Designing a minibinder for a Zooshikella glutathione S-transferase family protein

The target is a glutathione S-transferase family protein from Zooshikella.

Target sequence: MITFFSHDDCLNAYSVRLMMSILGTSFKQRAFKEAPLNEQHYATWAANGLGAMPVMHDGTLKLHQTAAMLTYLSRAYASELWMPLTPPALARVNQWLNIARGDWLPCTNQHLTIQQRWQRLDTGLSLIEQQLASASWLIGHRPTIADIACYPLLTATGIEDAIFKDYPYILKWVSRVQTLPNFIPAPQTTNT

Starting binder: SALSPEDRARLREFKALNFRAVVAALRGNAAAVEELVRRMEGYTDIPQARRNLEEFRRNYRRLR

In silico complex, binder last:
Amino acid sequence: MITFFSHDDCLNAYSVRLMMSILGTSFKQRAFKEAPLNEQHYATWAANGLGAMPVMHDGTLKLHQTAAMLTYLSRAYASELWMPLTPPALARVNQWLNIARGDWLPCTNQHLTIQQRWQRLDTGLSLIEQQLASASWLIGHRPTIADIACYPLLTATGIEDAIFKDYPYILKWVSRVQTLPNFIPAPQTTNT
Amino acid sequence: SALSPEDRARLREFKALNFRAVVAALRGNAAAVEELVRRMEGYTDIPQARRNLEEFRRNYRRLR
Repeated sequence: MITFFSHDDCLNAYSVRLMMSILGTSFKQRAFKEAPLNEQHYATWAANGLGAMPVMHDGTLKLHQTAAMLTYLSRAYASELWMPLTPPALARVNQWLNIARGDWLPCTNQHLTIQQRWQRLDTGLSLIEQQLASASWLIGHRPTIADIACYPLLTATGIEDAIFKDYPYILKWVSRVQTLPNFIPAPQTTNT
Repeated sequence: SALSPEDRARLREFKALNFRAVVAALRGNAAAVEELVRRMEGYTDIPQARRNLEEFRRNYRRLR
């Protein structure tokens, strides 16, 4: 039984809820403050002022990093195609998980100026656009957790409708993500 | 304080211009920066937009 402890408006939590919805995985939703205090501390520390990290329990397993949660869900509750195991594909999935955290967190980072946040957003959009010019999904011909980790970044800006016209491959990819079975929309409370 | 629905929409428009101006500056497109700044100036009745435009101008001078 998965228990998921999160804030309602957390985009980090959205990536994990999106994955669980696509997979049809059952879970209990709890408020973040209901998690054990040490796990709240680790998740807050991991967020480093960049929004909130959720907490996940599944039996004795306890996680407080969203990339680890996506990895676990893909291996425990989905086919291997959501996280391919050949060394190059595995490494590329992991690379995108790290890019999503770096690009995601900096564009909401209170310790950065607005210009620094926009510069990081441009970097992330350019990397994703470049990759999508030659593939339908970030790893190739089918979705992986790389796509689920990166998609929320692109919905967090509050200006996506105004700027995605300049990124035609991202625009097509957003449509592909939104047509995945059991897709759920991102929360709309993170417009800063 | 809370913005009106109209001012929230205008601030969203400003944020898009601000992002495009940052991109134009990073690409060295001075003509695009000048045009985008001119459009951003139309939003400076909103305090957040005014502060962000001032920040953009400071950072752009350092890039040059």

Every structure and binding change described here is a computational prediction rather than an experimental observation.

1. What follows from E55F and N59T, both in the binder's third helix? The pair makes a far poorer predicted binder and is dropped. Glu55 had hydrogen-bonded to the target's Thr113 and the backbone of Ile114 and Gln115, while Asn59 bonded to Gln115. The variant has no reliable docking position. Phenylalanine cannot replace glutamate's hydrogen bonds and threonine has less reach than asparagine, so either substitution could be responsible.

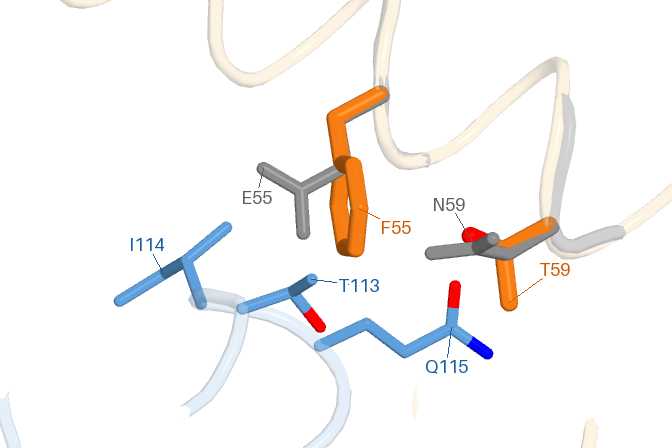
E55F and N59T are overlaid on the earlier pose near the target's Thr113, Ile114 and Gln115, with old side chains gray, new ones orange and target residues blue. These views use one predicted model apiece and draw its polar contacts as dashes; the description keeps to bonds found in a majority of the models.

2. How does F19L, in the first helix, fare? This is a far poorer predicted binder, and Phe19 stays. Its ring lies against the target's Trp118, Leu121, Asp122, Ile159 and Ile163, a mostly hydrophobic patch. With leucine, no convincing complex forms. The smaller side chain probably cannot fill the space as the flat ring does.

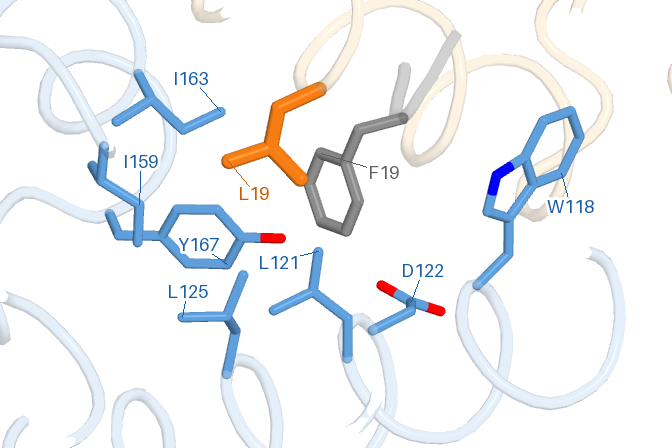
F19L is shown with target residues including Trp118, Leu121, Ile159 and Ile163.

3. What does L26R do, further along the first helix? It gives a far better predicted binder, which becomes the best design so far. Leu26 merely rested against the target's Gln119, whereas arginine forms a salt bridge with Asp122 and a hydrogen bond with Thr123. A long, positive side chain seems well matched to these polar neighbours. The gain comes even though the binder's Arg20 loses its bonds to the target's Ala162 and Asp166.

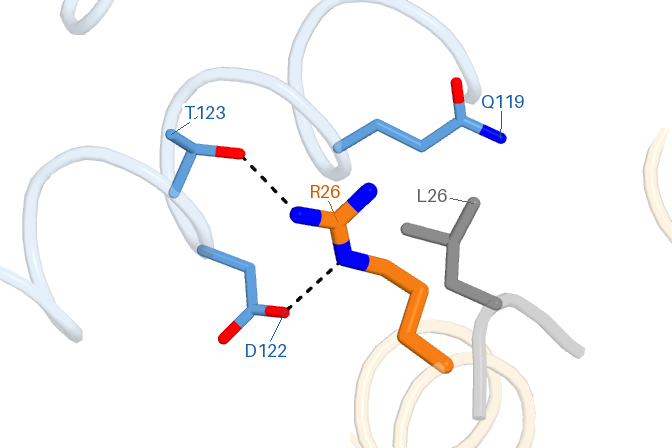
L26R is shown beside the target's Gln119, Asp122 and Thr123.

4. What happens with N18H in the first helix and E55M in the third? The result is a far poorer predicted binder, so neither is kept. Asn18 had hydrogen-bonded to the target's Gln115 and touched Trp118, and Glu55 had bonded to Thr113. The variant finds no dependable placement. Methionine lacks glutamate's carboxylate, a plausible cause, but this round cannot separate the substitutions.

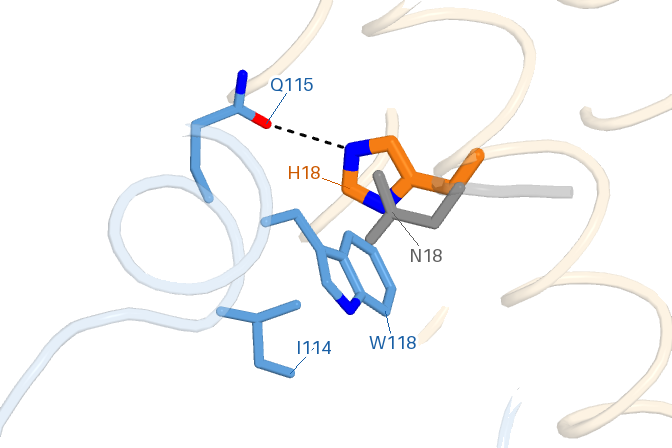
N18H is shown with the target's Ile114, Gln115 and Trp118.

5. How does F56W, in the third helix, compare? It is a poorer predicted binder and is set aside. Like phenylalanine, tryptophan leans on the target's Gln115, and its backbone adds a hydrogen bond there. However, the binder's Asn18 and Glu55 lose their bonds to the target's Gln115 and Thr113, respectively. The larger ring may nudge these neighbours out of position.

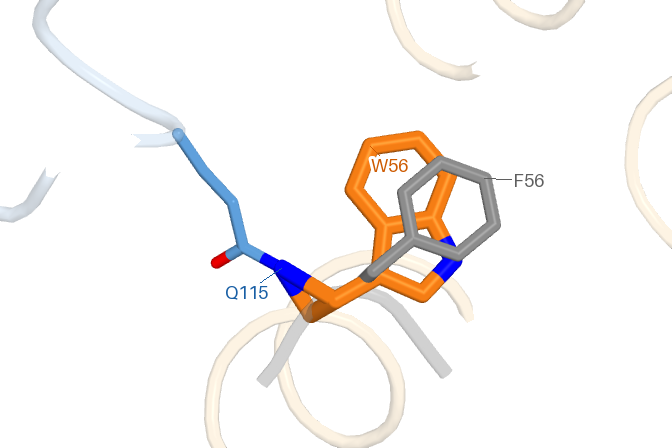
F56W is shown next to the target's Gln115.

6. What comes of N18H together with N59W in the third helix? They yield a better predicted binder, and both join Arg26 in the best design so far. His18 keeps the hydrogen bond to the target's Gln115 and the contact with Trp118, and also packs against Ile114 and Gln115. Asn59 only grazed Gln115 and Gln119, but Trp59 covers both and hydrogen-bonds to Gln119. The binder's Arg20 also regains its salt bridge with the target's Asp166. Rings that can both pack and hydrogen-bond seem to suit these glutamines, though neither substitution can take sole credit. Since histidine is accepted here, E55M becomes the likelier cause of the loss in round 4.

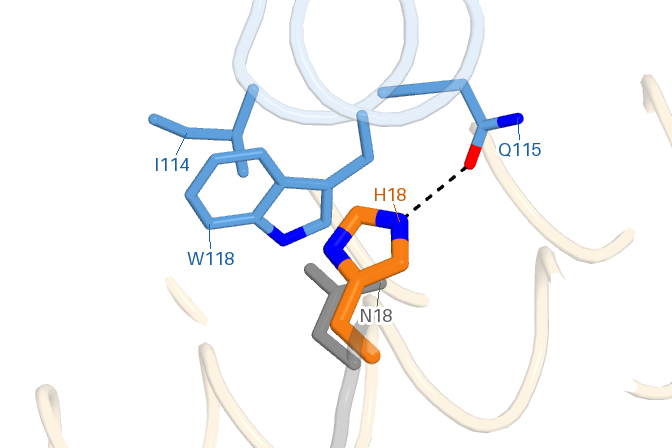
N18H is shown among the target's Ile114, Gln115 and Trp118.

7. Where do K15N and R27M, both in the first helix, lead? They produce a far poorer predicted binder and are discarded. Lys15 had hydrogen-bonded to the backbone of the target's Thr192 and, through its own backbone, to Trp118. Arg27 had bonded to the backbone of Asp166. No trustworthy complex emerges once both are replaced. Losing these long, positive hydrogen-bond donors may be the reason, but their shares are unknown.

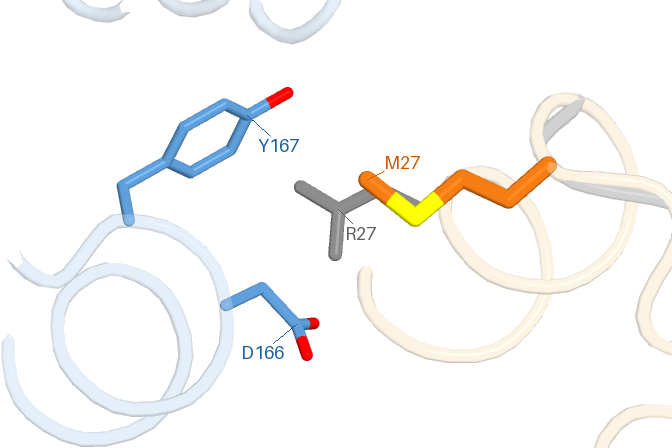
R27M is overlaid on the earlier pose near the target's Asp166 and Tyr167.

8. What is the effect of R12K and K15E, early in the first helix? The variant is a poorer predicted binder and is not kept. Position 12 only brushes the target with either side chain. Glu15 retains its backbone bond to the target's Trp118 but loses the bond to Thr192, and the binder's Phe19 loses touch with the target's Leu125. Glutamate cannot donate a hydrogen bond as lysine does, which makes K15E the stronger suspect, although it is not tested alone.

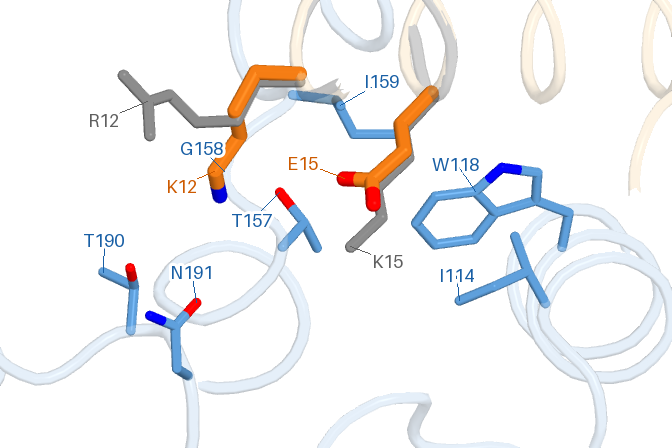
R12K and K15E are shown with target residues including Trp118, Gly158, Ile159 and Asn191.

9. What does Q48R do in the third helix? It is neither a better nor a poorer predicted binder, and Gln48 remains. Neither side chain makes lasting contact with the target, so the added charge apparently finds no partner. The binder's Arg26 stops packing against the target's Gln119, at no evident cost.

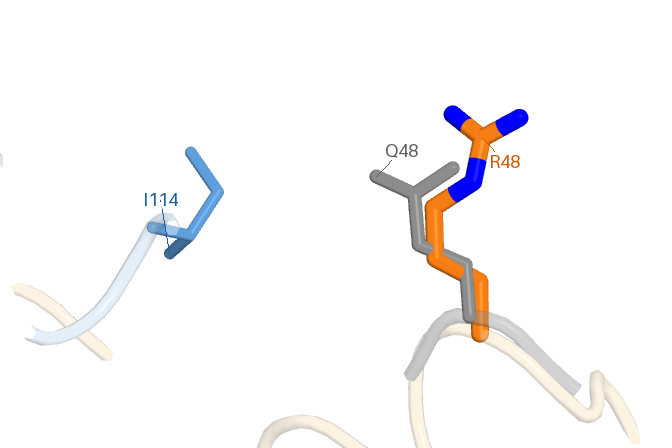
Q48R is shown with the target's Ile114.

10. How do the neighbouring third-helix substitutions E55P and F56L turn out? A far poorer predicted binder results, and both are dropped. Glu55 had bonded to the target's Thr113, and both original residues had packed against Gln115. Neither replacement holds a steady contact, and the binder's His18 also loses its bond to Gln115. Proline tends to disrupt helices and leucine offers less surface than phenylalanine, so either could loosen this part of the interface.

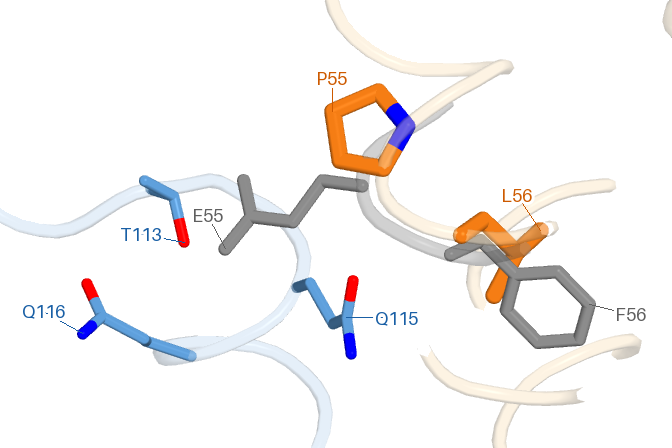
E55P and F56L are shown near the target's Thr113, Gln115 and Gln116.

11. What about F19W with V23Y, one turn apart in the first helix? This pair makes a far poorer predicted binder and goes no further. The binder docks differently. Trp19 still touches the target's Trp118 and Leu121, but exchanges partners such as Ile159 and Ile163 for Cys107, Arg117 and Thr157. Valine at position 23 had simply rested on Asp166, whereas tyrosine bonds to it and takes over contacts with Ile159 and Ile163. Together, the enlarged side chains are probably too bulky for the earlier fit.

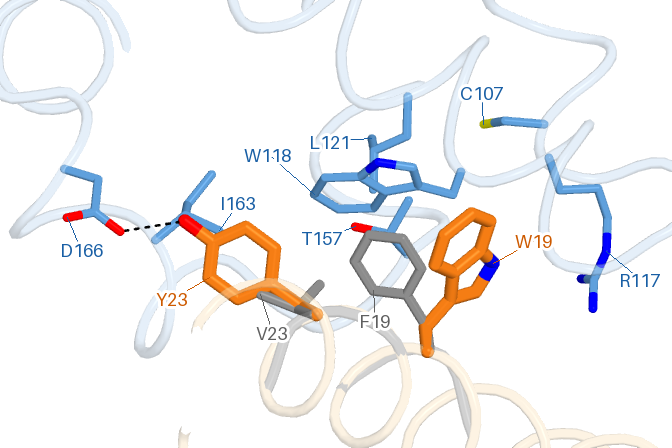
F19W and V23Y are shown with the old binder overlaid on the new pose, near target residues including Trp118, Leu121, Ile163 and Asp166.

12. What results from R20K in the first helix and N52R in the third? The design is a far poorer predicted binder, and neither substitution is retained. Arg20 had packed against the target's Ala162 and Lys165 and formed a salt bridge with Asp166. Lys20 bonds to the Ala162 backbone but lacks the bridge, while staying near the like charge of Lys165. Arg52 only skims Ile114, against which Asn52 had packed. Both charge pairing and fit may suffer, and the effects cannot be separated.

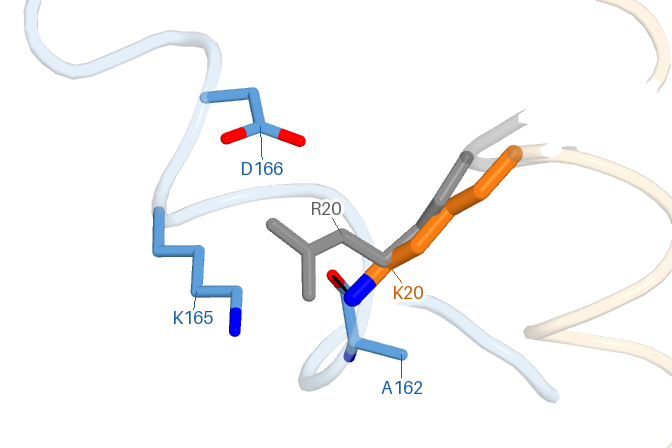
R20K is shown beside the target's Ala162, Lys165 and Asp166.

13. How does A24K, in the first helix, fare? Predicted binding is essentially unchanged, so Ala24 stays. Alanine had no lasting contact, while lysine forms a salt bridge with the target's Asp166. Meanwhile, the binder's Arg27 leaves the Asp166 backbone for the target's Asp122 and Ser126. The exchanges may cancel out, and a new salt bridge evidently does not guarantee a predicted gain.

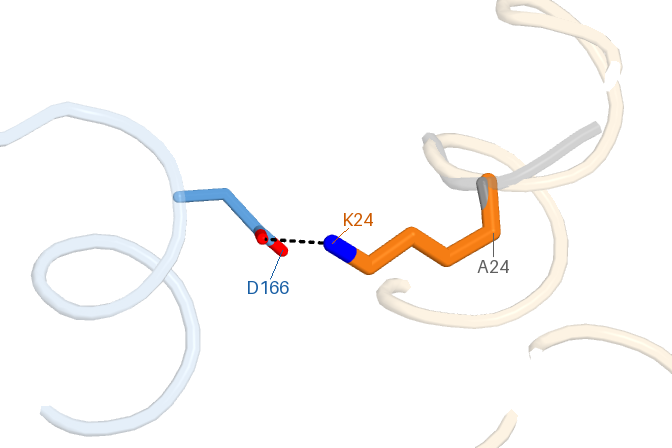
A24K is shown next to the target's Asp166.

14. What follows from R20M in the first helix and F56Y in the third? They make a far poorer predicted binder and are left behind, with no reliable docked structure. Methionine cannot reproduce Arg20's salt bridge with the target's Asp166, and tyrosine adds a hydroxyl to the ring that lay against Gln115. Either could matter, especially as F56W was unfavorable by itself.

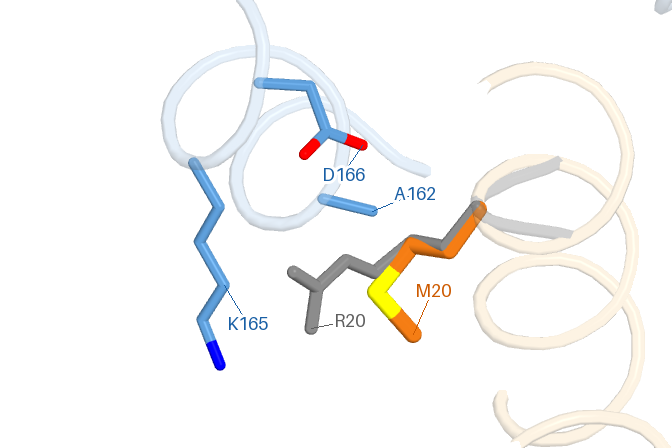
R20M is overlaid on the earlier pose near the target's Ala162, Lys165 and Asp166.

15. What does V37L do in the second helix? It is about as good a predicted binder as the best design so far and is not adopted. Neither valine nor leucine steadily touches the target, which probably explains why this modest hydrophobic exchange makes little difference.

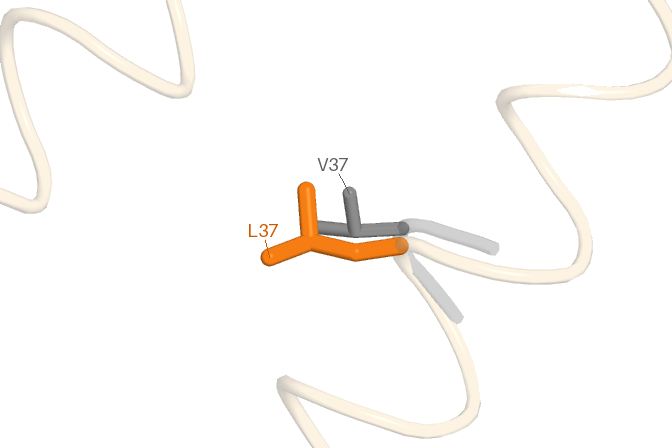
V37L is shown with no target residue close enough to draw.

16. How does V23I, in the first helix, compare? It is a poorer predicted binder, so valine remains. Isoleucine keeps the contact with the target's Asp166 and also reaches Asp122 and Tyr167. Yet the binder's Arg20 loses its salt bridge with Asp166, and Arg27 loses its bond to that residue's backbone. Even a little extra bulk here seems to displace useful polar contacts.

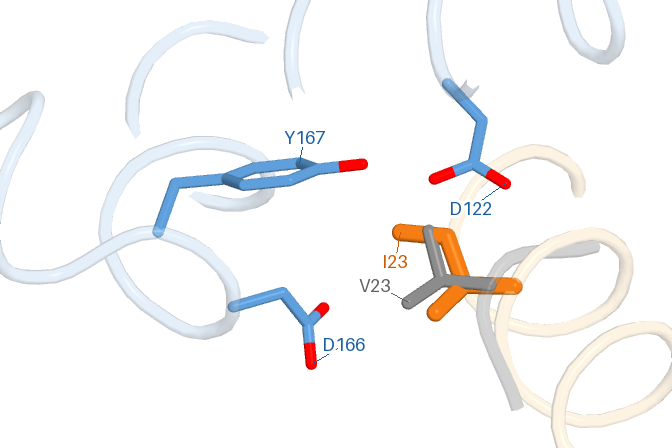
V23I is shown among the target's Asp122, Asp166 and Tyr167.

17. What happens with R27H in the first helix? The outcome is a poorer predicted binder, and Arg27 is kept. Arginine had hydrogen-bonded to the backbone of the target's Asp166, but histidine makes no lasting contact. It is probably too short to span the gap.

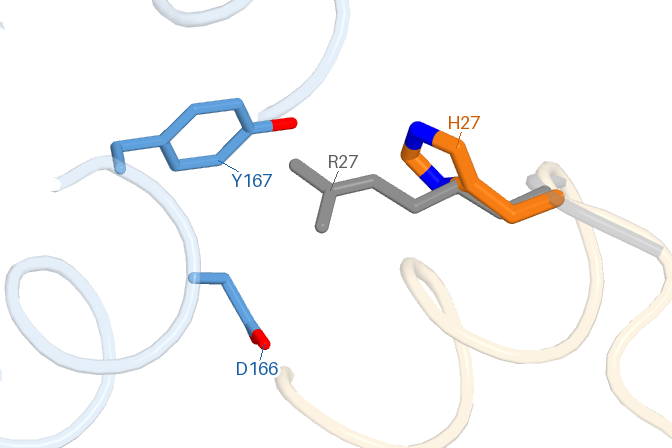
R27H is shown near the target's Asp166 and Tyr167.

18. What comes of R26M, also in the first helix? This variant is a far poorer predicted binder and is discarded. Arg26 had hydrogen-bonded to the target's Thr123 and the Gln119 backbone, and formed a salt bridge with Asp122. Methionine holds none of these, and the binder's Arg27 pairing with Asp122 does not make up the loss. Arginine outperforms both leucine and methionine here, suggesting that its charged, hydrogen-bonding tip is what matters.

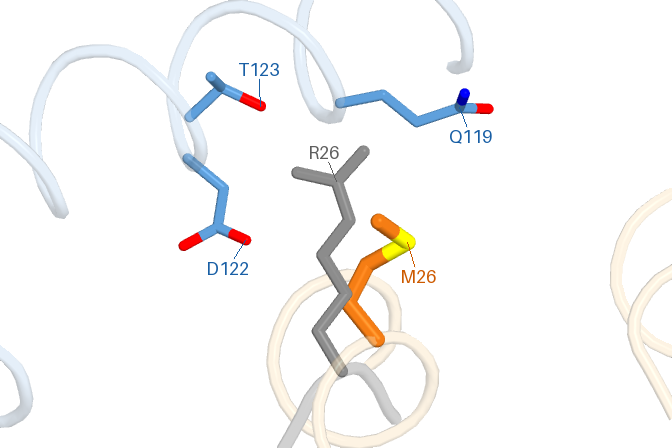
R26M is shown beside the target's Gln119, Asp122 and Thr123.

The best design overall comes from round 6. It carries N18H, L26R and N59W and is a far better predicted binder than the starting design.

Final binder: SALSPEDRARLREFKALHFRAVVAARRGNAAAVEELVRRMEGYTDIPQARRNLEEFRRWYRRLR

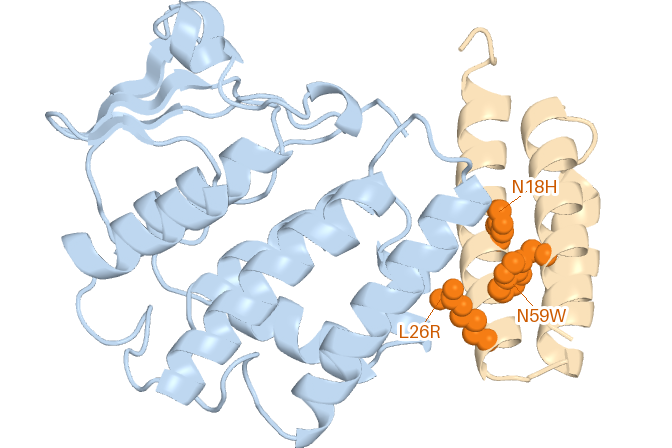
The final complex is shown with the target pale blue, the binder pale orange and side chains that differ from the start as orange spheres.

The predictions favor a first helix anchored by Phe19 in the target's hydrophobic patch around Trp118, Leu121, Ile159 and Ile163, and by Arg26 against the target's Asp122 and Thr123. They also favor a compact valine at binder position 23 and a long arginine at 27, both meeting the target's Asp166. The binder's Lys15 and Arg20 appear worth keeping as long, positive side chains, though they were changed only in pairs.

Around the target's Thr113, Gln115 and Gln119, the predictions favor a mix of packing and hydrogen bonding from the binder: glutamate at 55, phenylalanine at 56, and the rings of His18 and Trp59, whose benefit is seen only together. They argue against leucine at 19, extra bulk at 23 or 56, a shorter side chain at 27, and nonpolar residues at 26 and probably 55. The substitutions tried at 24, 37 and 48 offer no predicted gain.